Side-chain edits at the interface of a minibinder and a carboxymuconolactone decarboxylase family protein

The target, a carboxymuconolactone decarboxylase family protein from Actinomycetes: MPFGGSLARRESELVILTVATERRCEYEREHHRLLGRRAGLTPAEIEGILADETVASLSPREQVLRESARVLVRTKDLDDVQWAALRRMTTEREAIELLLLVGHYDVLATTLTTLRLEPDKHR

The starting design, an 87-residue minibinder: MKEKRKEARRLYKEEALKIINDPEPDYDKAKKLFLSASLNPYVSPSLKKLVIFVDWYAEAREGGGNKKFIEIAEKLIEVYLKEVDEE

Co-folded model of the target and the binder:
Amino acid sequence: MPFGGSLARRESELVILTVATERRCEYEREHHRLLGRRAGLTPAEIEGILADETVASLSPREQVLRESARVLVRTKDLDDVQWAALRRMTTEREAIELLLLVGHYDVLATTLTTLRLEPDKHR
Amino acid sequence: MKEKRKEARRLYKEEALKIINDPEPDYDKAKKLFLSASLNPYVSPSLKKLVIFVDWYAEAREGGGNKKFIEIAEKLIEVYLKEVDEE
Repeated sequence: MPFGGSLARRESELVILTVATERRCEYEREHHRLLGRRAGLTPAEIEGILADETVASLSPREQVLRESARVLVRTKDLDDVQWAALRRMTTEREAIELLLLVGHYDVLATTLTTLRLEPDKHR
Repeated sequence: MKEKRKEARRLYKEEALKIINDPEPDYDKAKKLFLSASLNPYVSPSLKKLVIFVDWYAEAREGGGNKKFIEIAEKLIEVYLKEVDEE
């Protein structure tokens, strides 16, 4: 299917939760607790990501995806060492998809925060 | 080149409309659609924008949603769907 991405659903949600944590975006944090569970992240993994804590149960590939997302949000770049670390764990397509995914959710976090959009059902 | 752009428009618009018209929009499909469109050189700028806002719509609908966010996404979809149709 020409529309399929190469990142797994679990991996995409891990990245999204990381962006939500870095941006402190309440909407995305609450919304993606549920979506993360549906994608196969455990409650312990989700809360660890949202608290910006070490999450030992993540695979080496997932640790690199998470760290890359964190760096991208904080610095808007990956240096050569960081890029190499990502590329050891991903195909070129997967790495580019990560950049696009992080950028998308960073823009969305800005939009939601600036417009003061809050979850209707975060209780 | 011209034929590839016409085929991309047909394919991506068709998939976008399926998501919009689904009573329970497929969030994962919407995300994959915008990622795919972003990487396709034959997808026009307007069509790229359309599928981004289809993803916003699907995300806003997931998990109970947010009425204001849904309305914003719907208005943006309407704008860019019209632009795509006028190409």

The site was mostly helical. The target offered a largely nonpolar stretch from L100 to L112, interrupted by H104 and Y105, along with a neighboring helix bearing H31, H32 and R38, an N-terminal F3 and a loop around D120. The binder met these chiefly through its second and third helices and the loop leading into its fourth. All structures and binding effects here were computed rather than measured. Each trial edited the working design, meaning the best so far, and was compared with it; edits always refer to binder residues.

The first trial made K31Q and S36F in helix 2, and predicted target engagement was comparable to that of the starting design. Binder Q31 only grazed target L101, against which the lysine had packed. Binder F36 reached target R93 and kept contact with F3, but gave up the serine's hydrogen bond to the P2 backbone. Gains and losses may have canceled, and neither edit was kept.

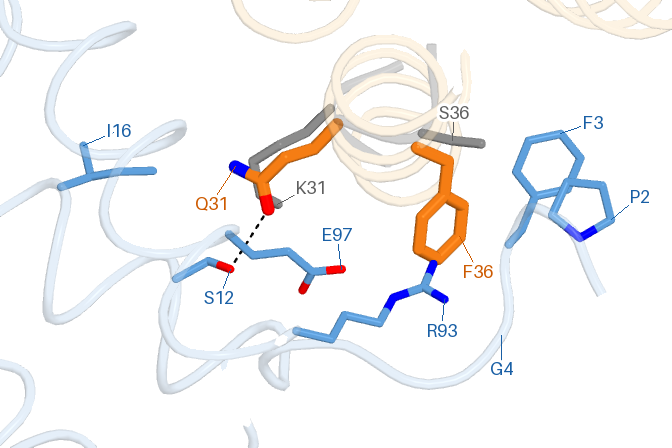
K31Q and S36F near target P2, F3, S12 and R93, with old side chains gray, new ones orange and target residues blue. Throughout, dashed lines are the polar contacts of just the one model drawn; the description keeps to bonds found in a majority of the models.

K32R in helix 2 with D55E in helix 3 was predicted to enhance affinity. Binder D55 had hydrogen-bonded to target H104, and the longer glutamate reached Y105 as well. Binder R32 lost the lysine's packing on target G4 and sat near the like-charged R9. The glutamate seemed the likelier source of the gain, although it was not tested alone. Both edits entered the working design.

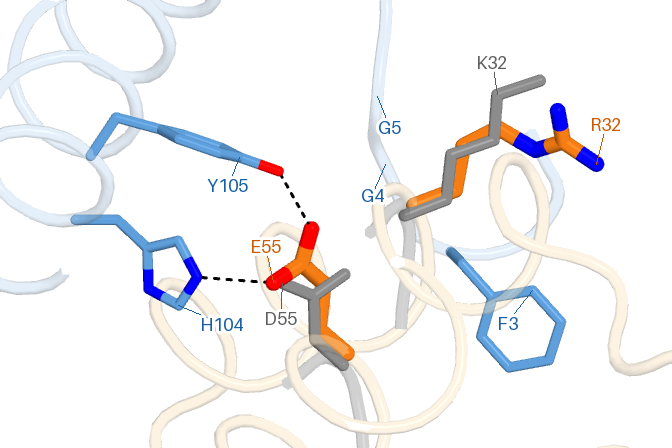
K32R and D55E with target F3, G4, H104 and Y105.

Under S38E in helix 2 and E59M in helix 3, modelled binding was impaired. Binder E38 largely lost the serine's contact with target L100, a poor partner for a charge. Binder M59 packed against target Y27, H31 and L108, but could not replace the glutamate's hydrogen bond to H32. The pair was discarded.

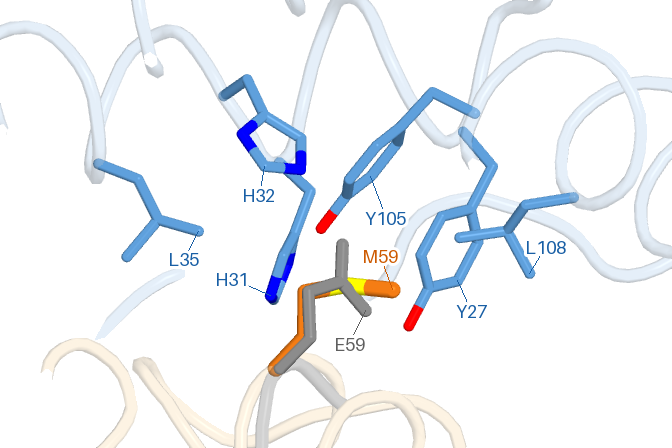
E59M among target Y27, H31, H32 and L108.

Carrying L39I in helix 2 and I72V in helix 4, the computed complex appeared less stable. Binder L39 had rested on target R93 and L100, which isoleucine, branching nearer the backbone, scarcely reached. The shorter V72 lost a marginal contact with target L115. Looser packing was a plausible cause, and neither edit was retained.

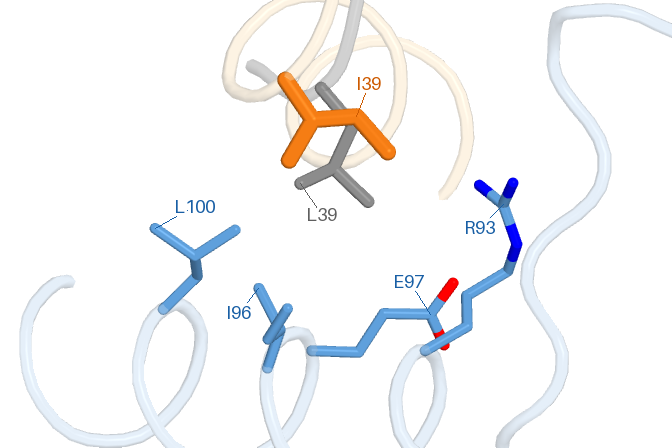
L39I beside target R93, I96, E97 and L100.

In the model, E59L with E62K, in the loop after helix 3, probably impaired recognition severely. No reliable bound arrangement emerged, so only the old contacts could be interpreted. Leucine could not make binder E59's hydrogen bond to target H32, and lysine put a positive charge where binder E62 had formed a salt bridge with target R38. Both edits were dropped.

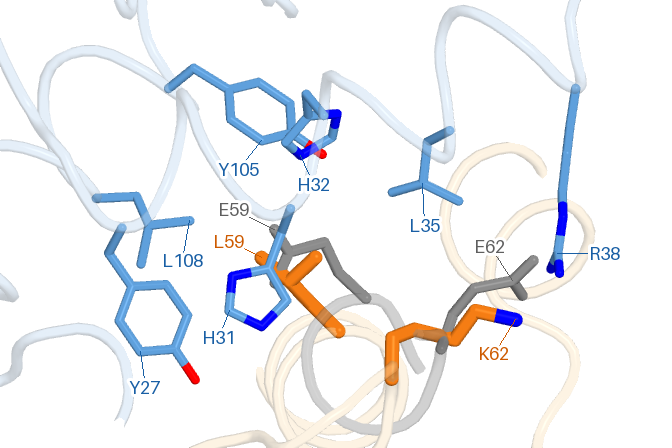
E59L and E62K with target H31, H32, L35 and R38.

The predicted effect of L39I with E59L was reduced engagement. Binder I39 kept target R93 but lost L100, while L59 lay against target H32 without hydrogen-bonding to it. The bond from binder Y27 to target E13 also disappeared. The pair was rejected, but its milder penalty suggested that E62K had contributed to the preceding result.

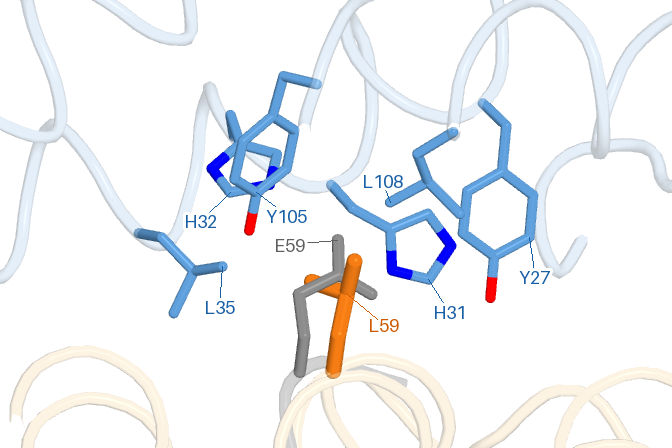
E59L facing target H31, H32 and Y105.

I52G in helix 3 with N66S in the loop was predicted to raise affinity. Glycine gave up most of the isoleucine's packing on target H104, and binder W56 gained a hydrogen bond to that histidine, perhaps because room had opened. Binder S66 exchanged the asparagine's bonds to target E118 and D120 for a backbone hydrogen bond to target Y27. Either edit could have been responsible, and both were carried forward.

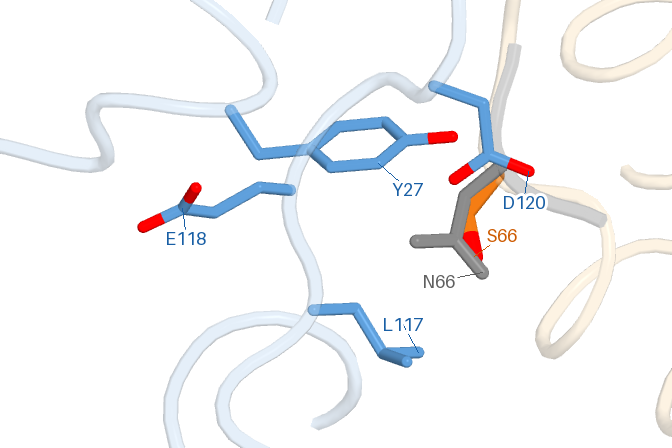
N66S near target Y27, E118 and D120.

Computed binding was weakened under K31F and the loop edit G64A. Binder F31 packed on target S12 and L101 but could not keep the salt bridge that the lysine now made with E13. Binder A64 touched target H31 and R123 but lost glycine's backbone hydrogen bond with D120, possibly because alanine permits fewer loop conformations. The working design stayed as it was.

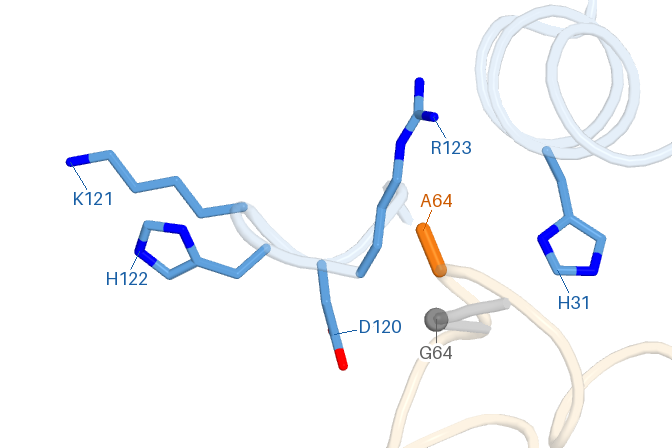
G64A with target H31, D120 and R123.

With L39Y alone, the modelled complex appeared less stable. Tyrosine kept the leucine's contacts with target R93 and I96 but lost L100, and new contacts near the target's N-terminus did not compensate. Its polar-tipped ring apparently suited this patch less well, so leucine stayed.

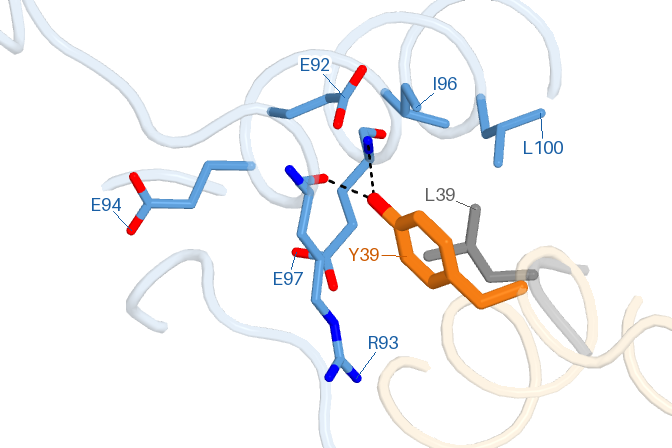
L39Y beside target R93, I96, E97 and L100.

According to the model, L39I with E59Y probably damaged recognition badly. Binder I39 again lost target L100, and this time I96. Binder Y59 packed widely, on target Y27, H31, H32, Y105 and L108, and even preserved the hydrogen bond to H32. However, binder Y27 lost target E13 and binder W56 lost target V107, suggesting that the bulky ring disturbed the wider fit. Neither edit was adopted.

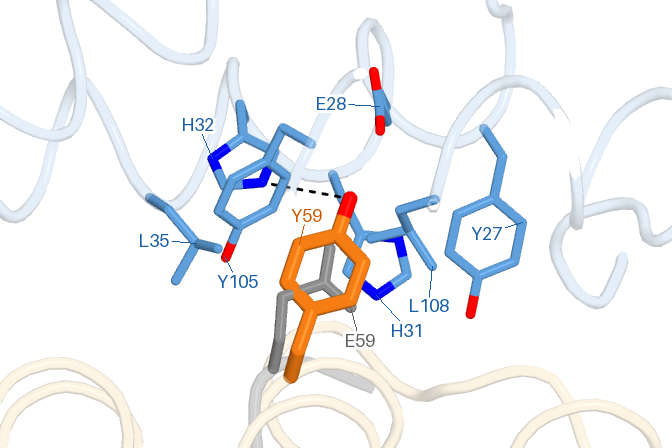
E59Y among target Y27, H31, H32, Y105 and L108.

For N40S, in the loop after helix 2, with K67E in helix 4, predicted engagement was about unchanged. Neither residue at binder position 40 had a lasting target contact. Binder E67 lost the lysine's contacts with target D120 and placed a like charge beside it, while binder E59 gained a hydrogen bond to target H31. These effects may have offset each other, and the edits were not kept.

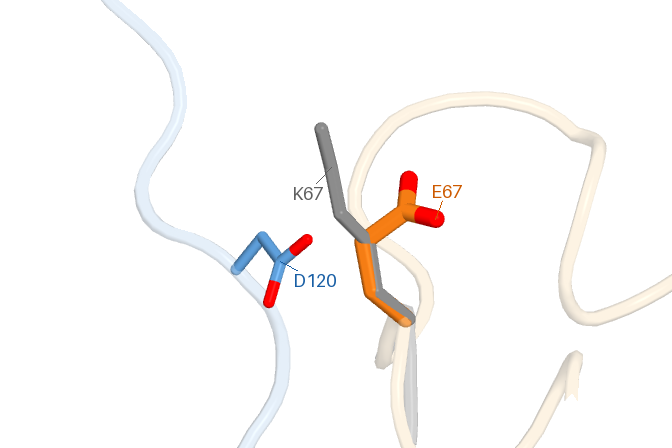
K67E next to target D120.

L39F was predicted to preserve affinity. Like tyrosine, phenylalanine kept target R93 and I96 and lost L100, but it also reached F3 and E97. The comparison suggested that a ring was tolerable here and that tyrosine's hydroxyl had been the liability. With no clear gain, leucine remained.

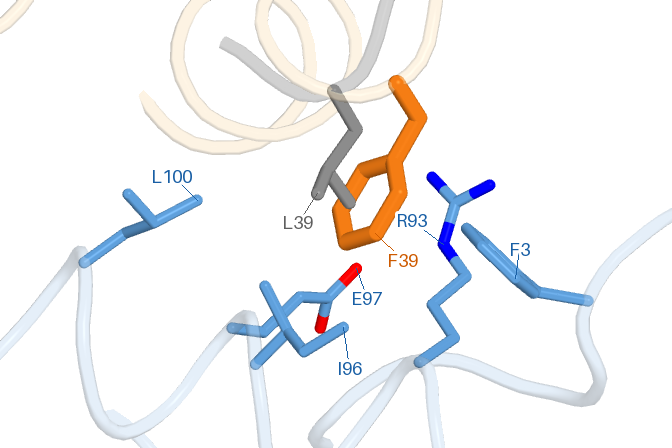
L39F with target F3, R93, I96, E97 and L100.

Under S38V and the loop edit G65R, modelled binding was greatly impaired, and the binder could not be placed with confidence. Binder S38 had packed on target L100, while G65 had lain just within reach of target Y27, H31, P119 and D120. Arginine may have been too large for that space, although a cost from valine could not be excluded. Both were discarded.

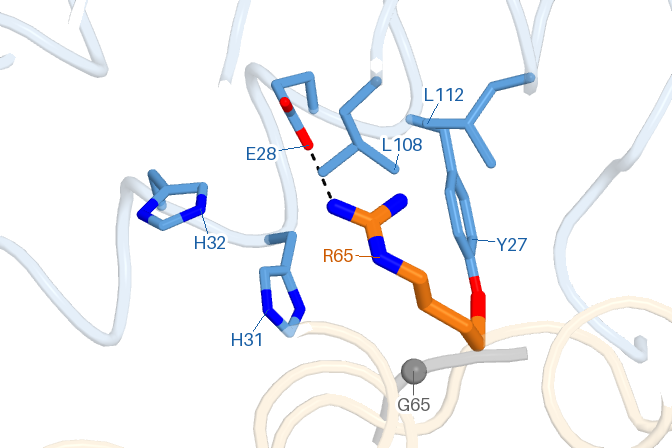
G65R near target Y27, E28, H31 and H32.

Carrying K29Y in helix 2, the computed complex appeared more stable. The lysine had made no persistent target contact, whereas tyrosine packed on target F3, and binder Y12 and E15 regained contact with the same ring. An aromatic partner plausibly helped to settle this N-terminal segment. The edit joined the working design.

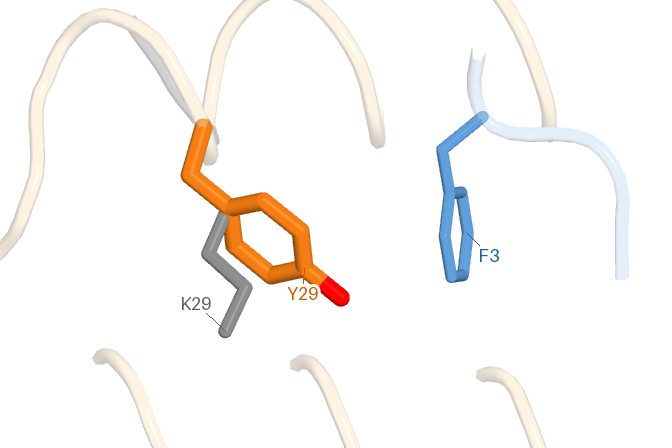
K29Y beside target F3.

In the model, Y29E with E62D probably hurt recognition severely. Binder E29 lost the tyrosine's packing on target F3. Binder D62 retained the glutamate's contacts with target H31 and L35 and its salt bridge with R38. Losing the aromatic contact fitted the direction of the change, but the contacts did not explain its size. The pair was dropped.

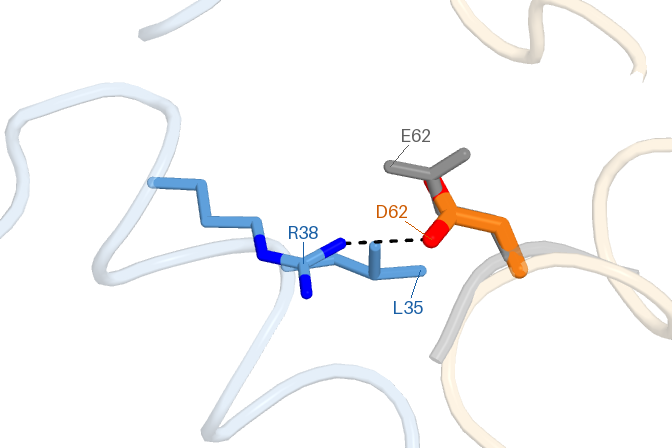
E62D with target L35 and R38.

The predicted effect of A60L, in helix 3, was a large fall in engagement, with no dependable bound structure. Alanine had only brushed target Y27 and H31. That light contact probably marked a tight space, too small for leucine, and alanine was retained.

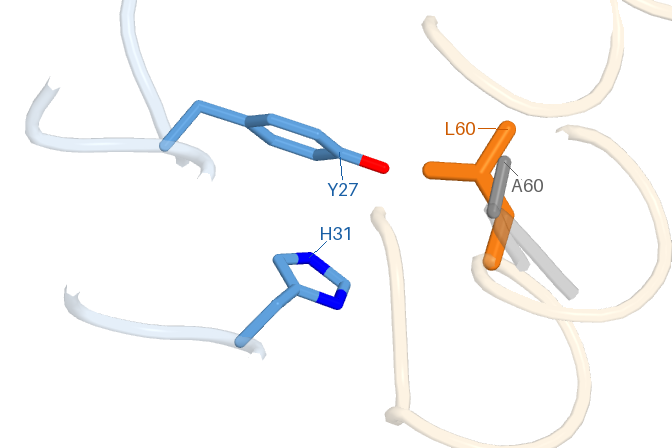
A60L beside target Y27 and H31.

K31M with S38N was predicted to enhance affinity. Binder M31 kept the lysine's packing on target S12 and L101 while losing the salt bridge to E13, so that bridge appeared dispensable. Binder N38 packed on target L100 as serine had, and binder W56 regained target T111. A flexible, uncharged methionine may have suited the site, but the contacts did not clearly explain the gain or separate the edits. Both were kept.

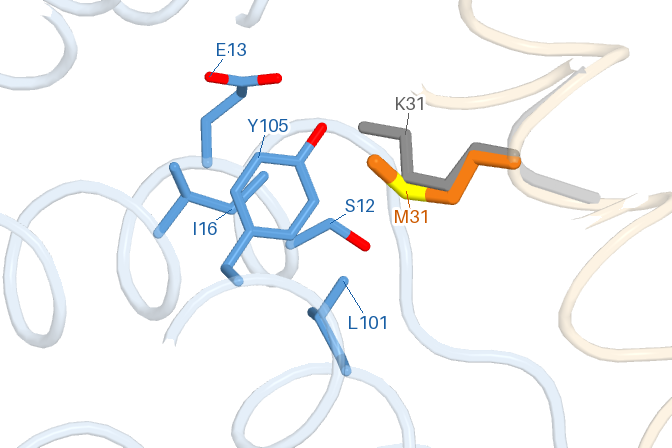
K31M among target S12, E13, I16 and L101.

That trial produced the best design overall, carrying K29Y, K31M, K32R, S38N, I52G, D55E and N66S. It was predicted to bind far better than the starting design, with a confidently modelled interface.

The final design: MKEKRKEARRLYKEEALKIINDPEPDYDYAMRLFLSANLNPYVSPSLKKLVGFVEWYAEAREGGGSKKFIEIAEKLIEVYLKEVDEE

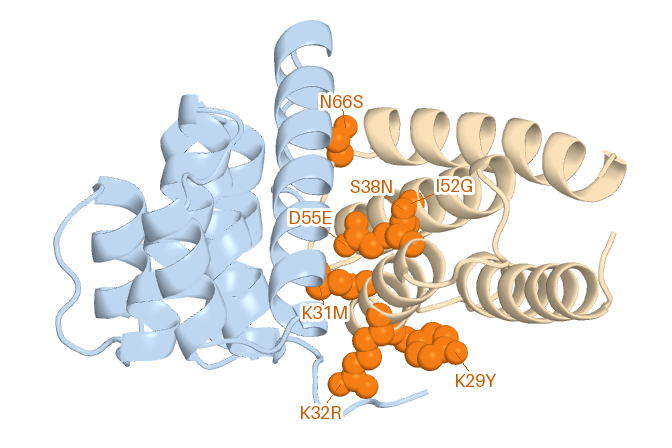
The whole final complex, with the target pale blue, the binder pale orange and side chains that differ from the start as orange spheres.

Against this target, the predictions favored nonpolar packing with well-placed hydrogen bonds. Binder F34, W56 and F69 covered the target from H104 to L117, and binder Y27 bonded to target E13 and Y105, although these positions were never varied. Leucine or phenylalanine suited binder position 39, against target R93 and I96. Glutamates were favored at binder 55 for target H104 and Y105, at 59 for H32, and at 62 for R38. Methionine at binder 31, asparagine at 38, glycine at 52 and serine at 66 were also favored, though only within paired edits. Tyrosine at binder 29 helped on its own, even though its contact with target F3 was not evident in the final model.

The predictions argued against leucine at binder 60 and tyrosine at 39. Less certainly, because the edits came in pairs, they disfavored isoleucine at 39, hydrophobic or aromatic replacements at 59, a positive charge at 62, and side chains added to glycines 64 and 65. Where the binder passed closest to target Y27, H31 and D120, the predictions favored keeping those small residues small.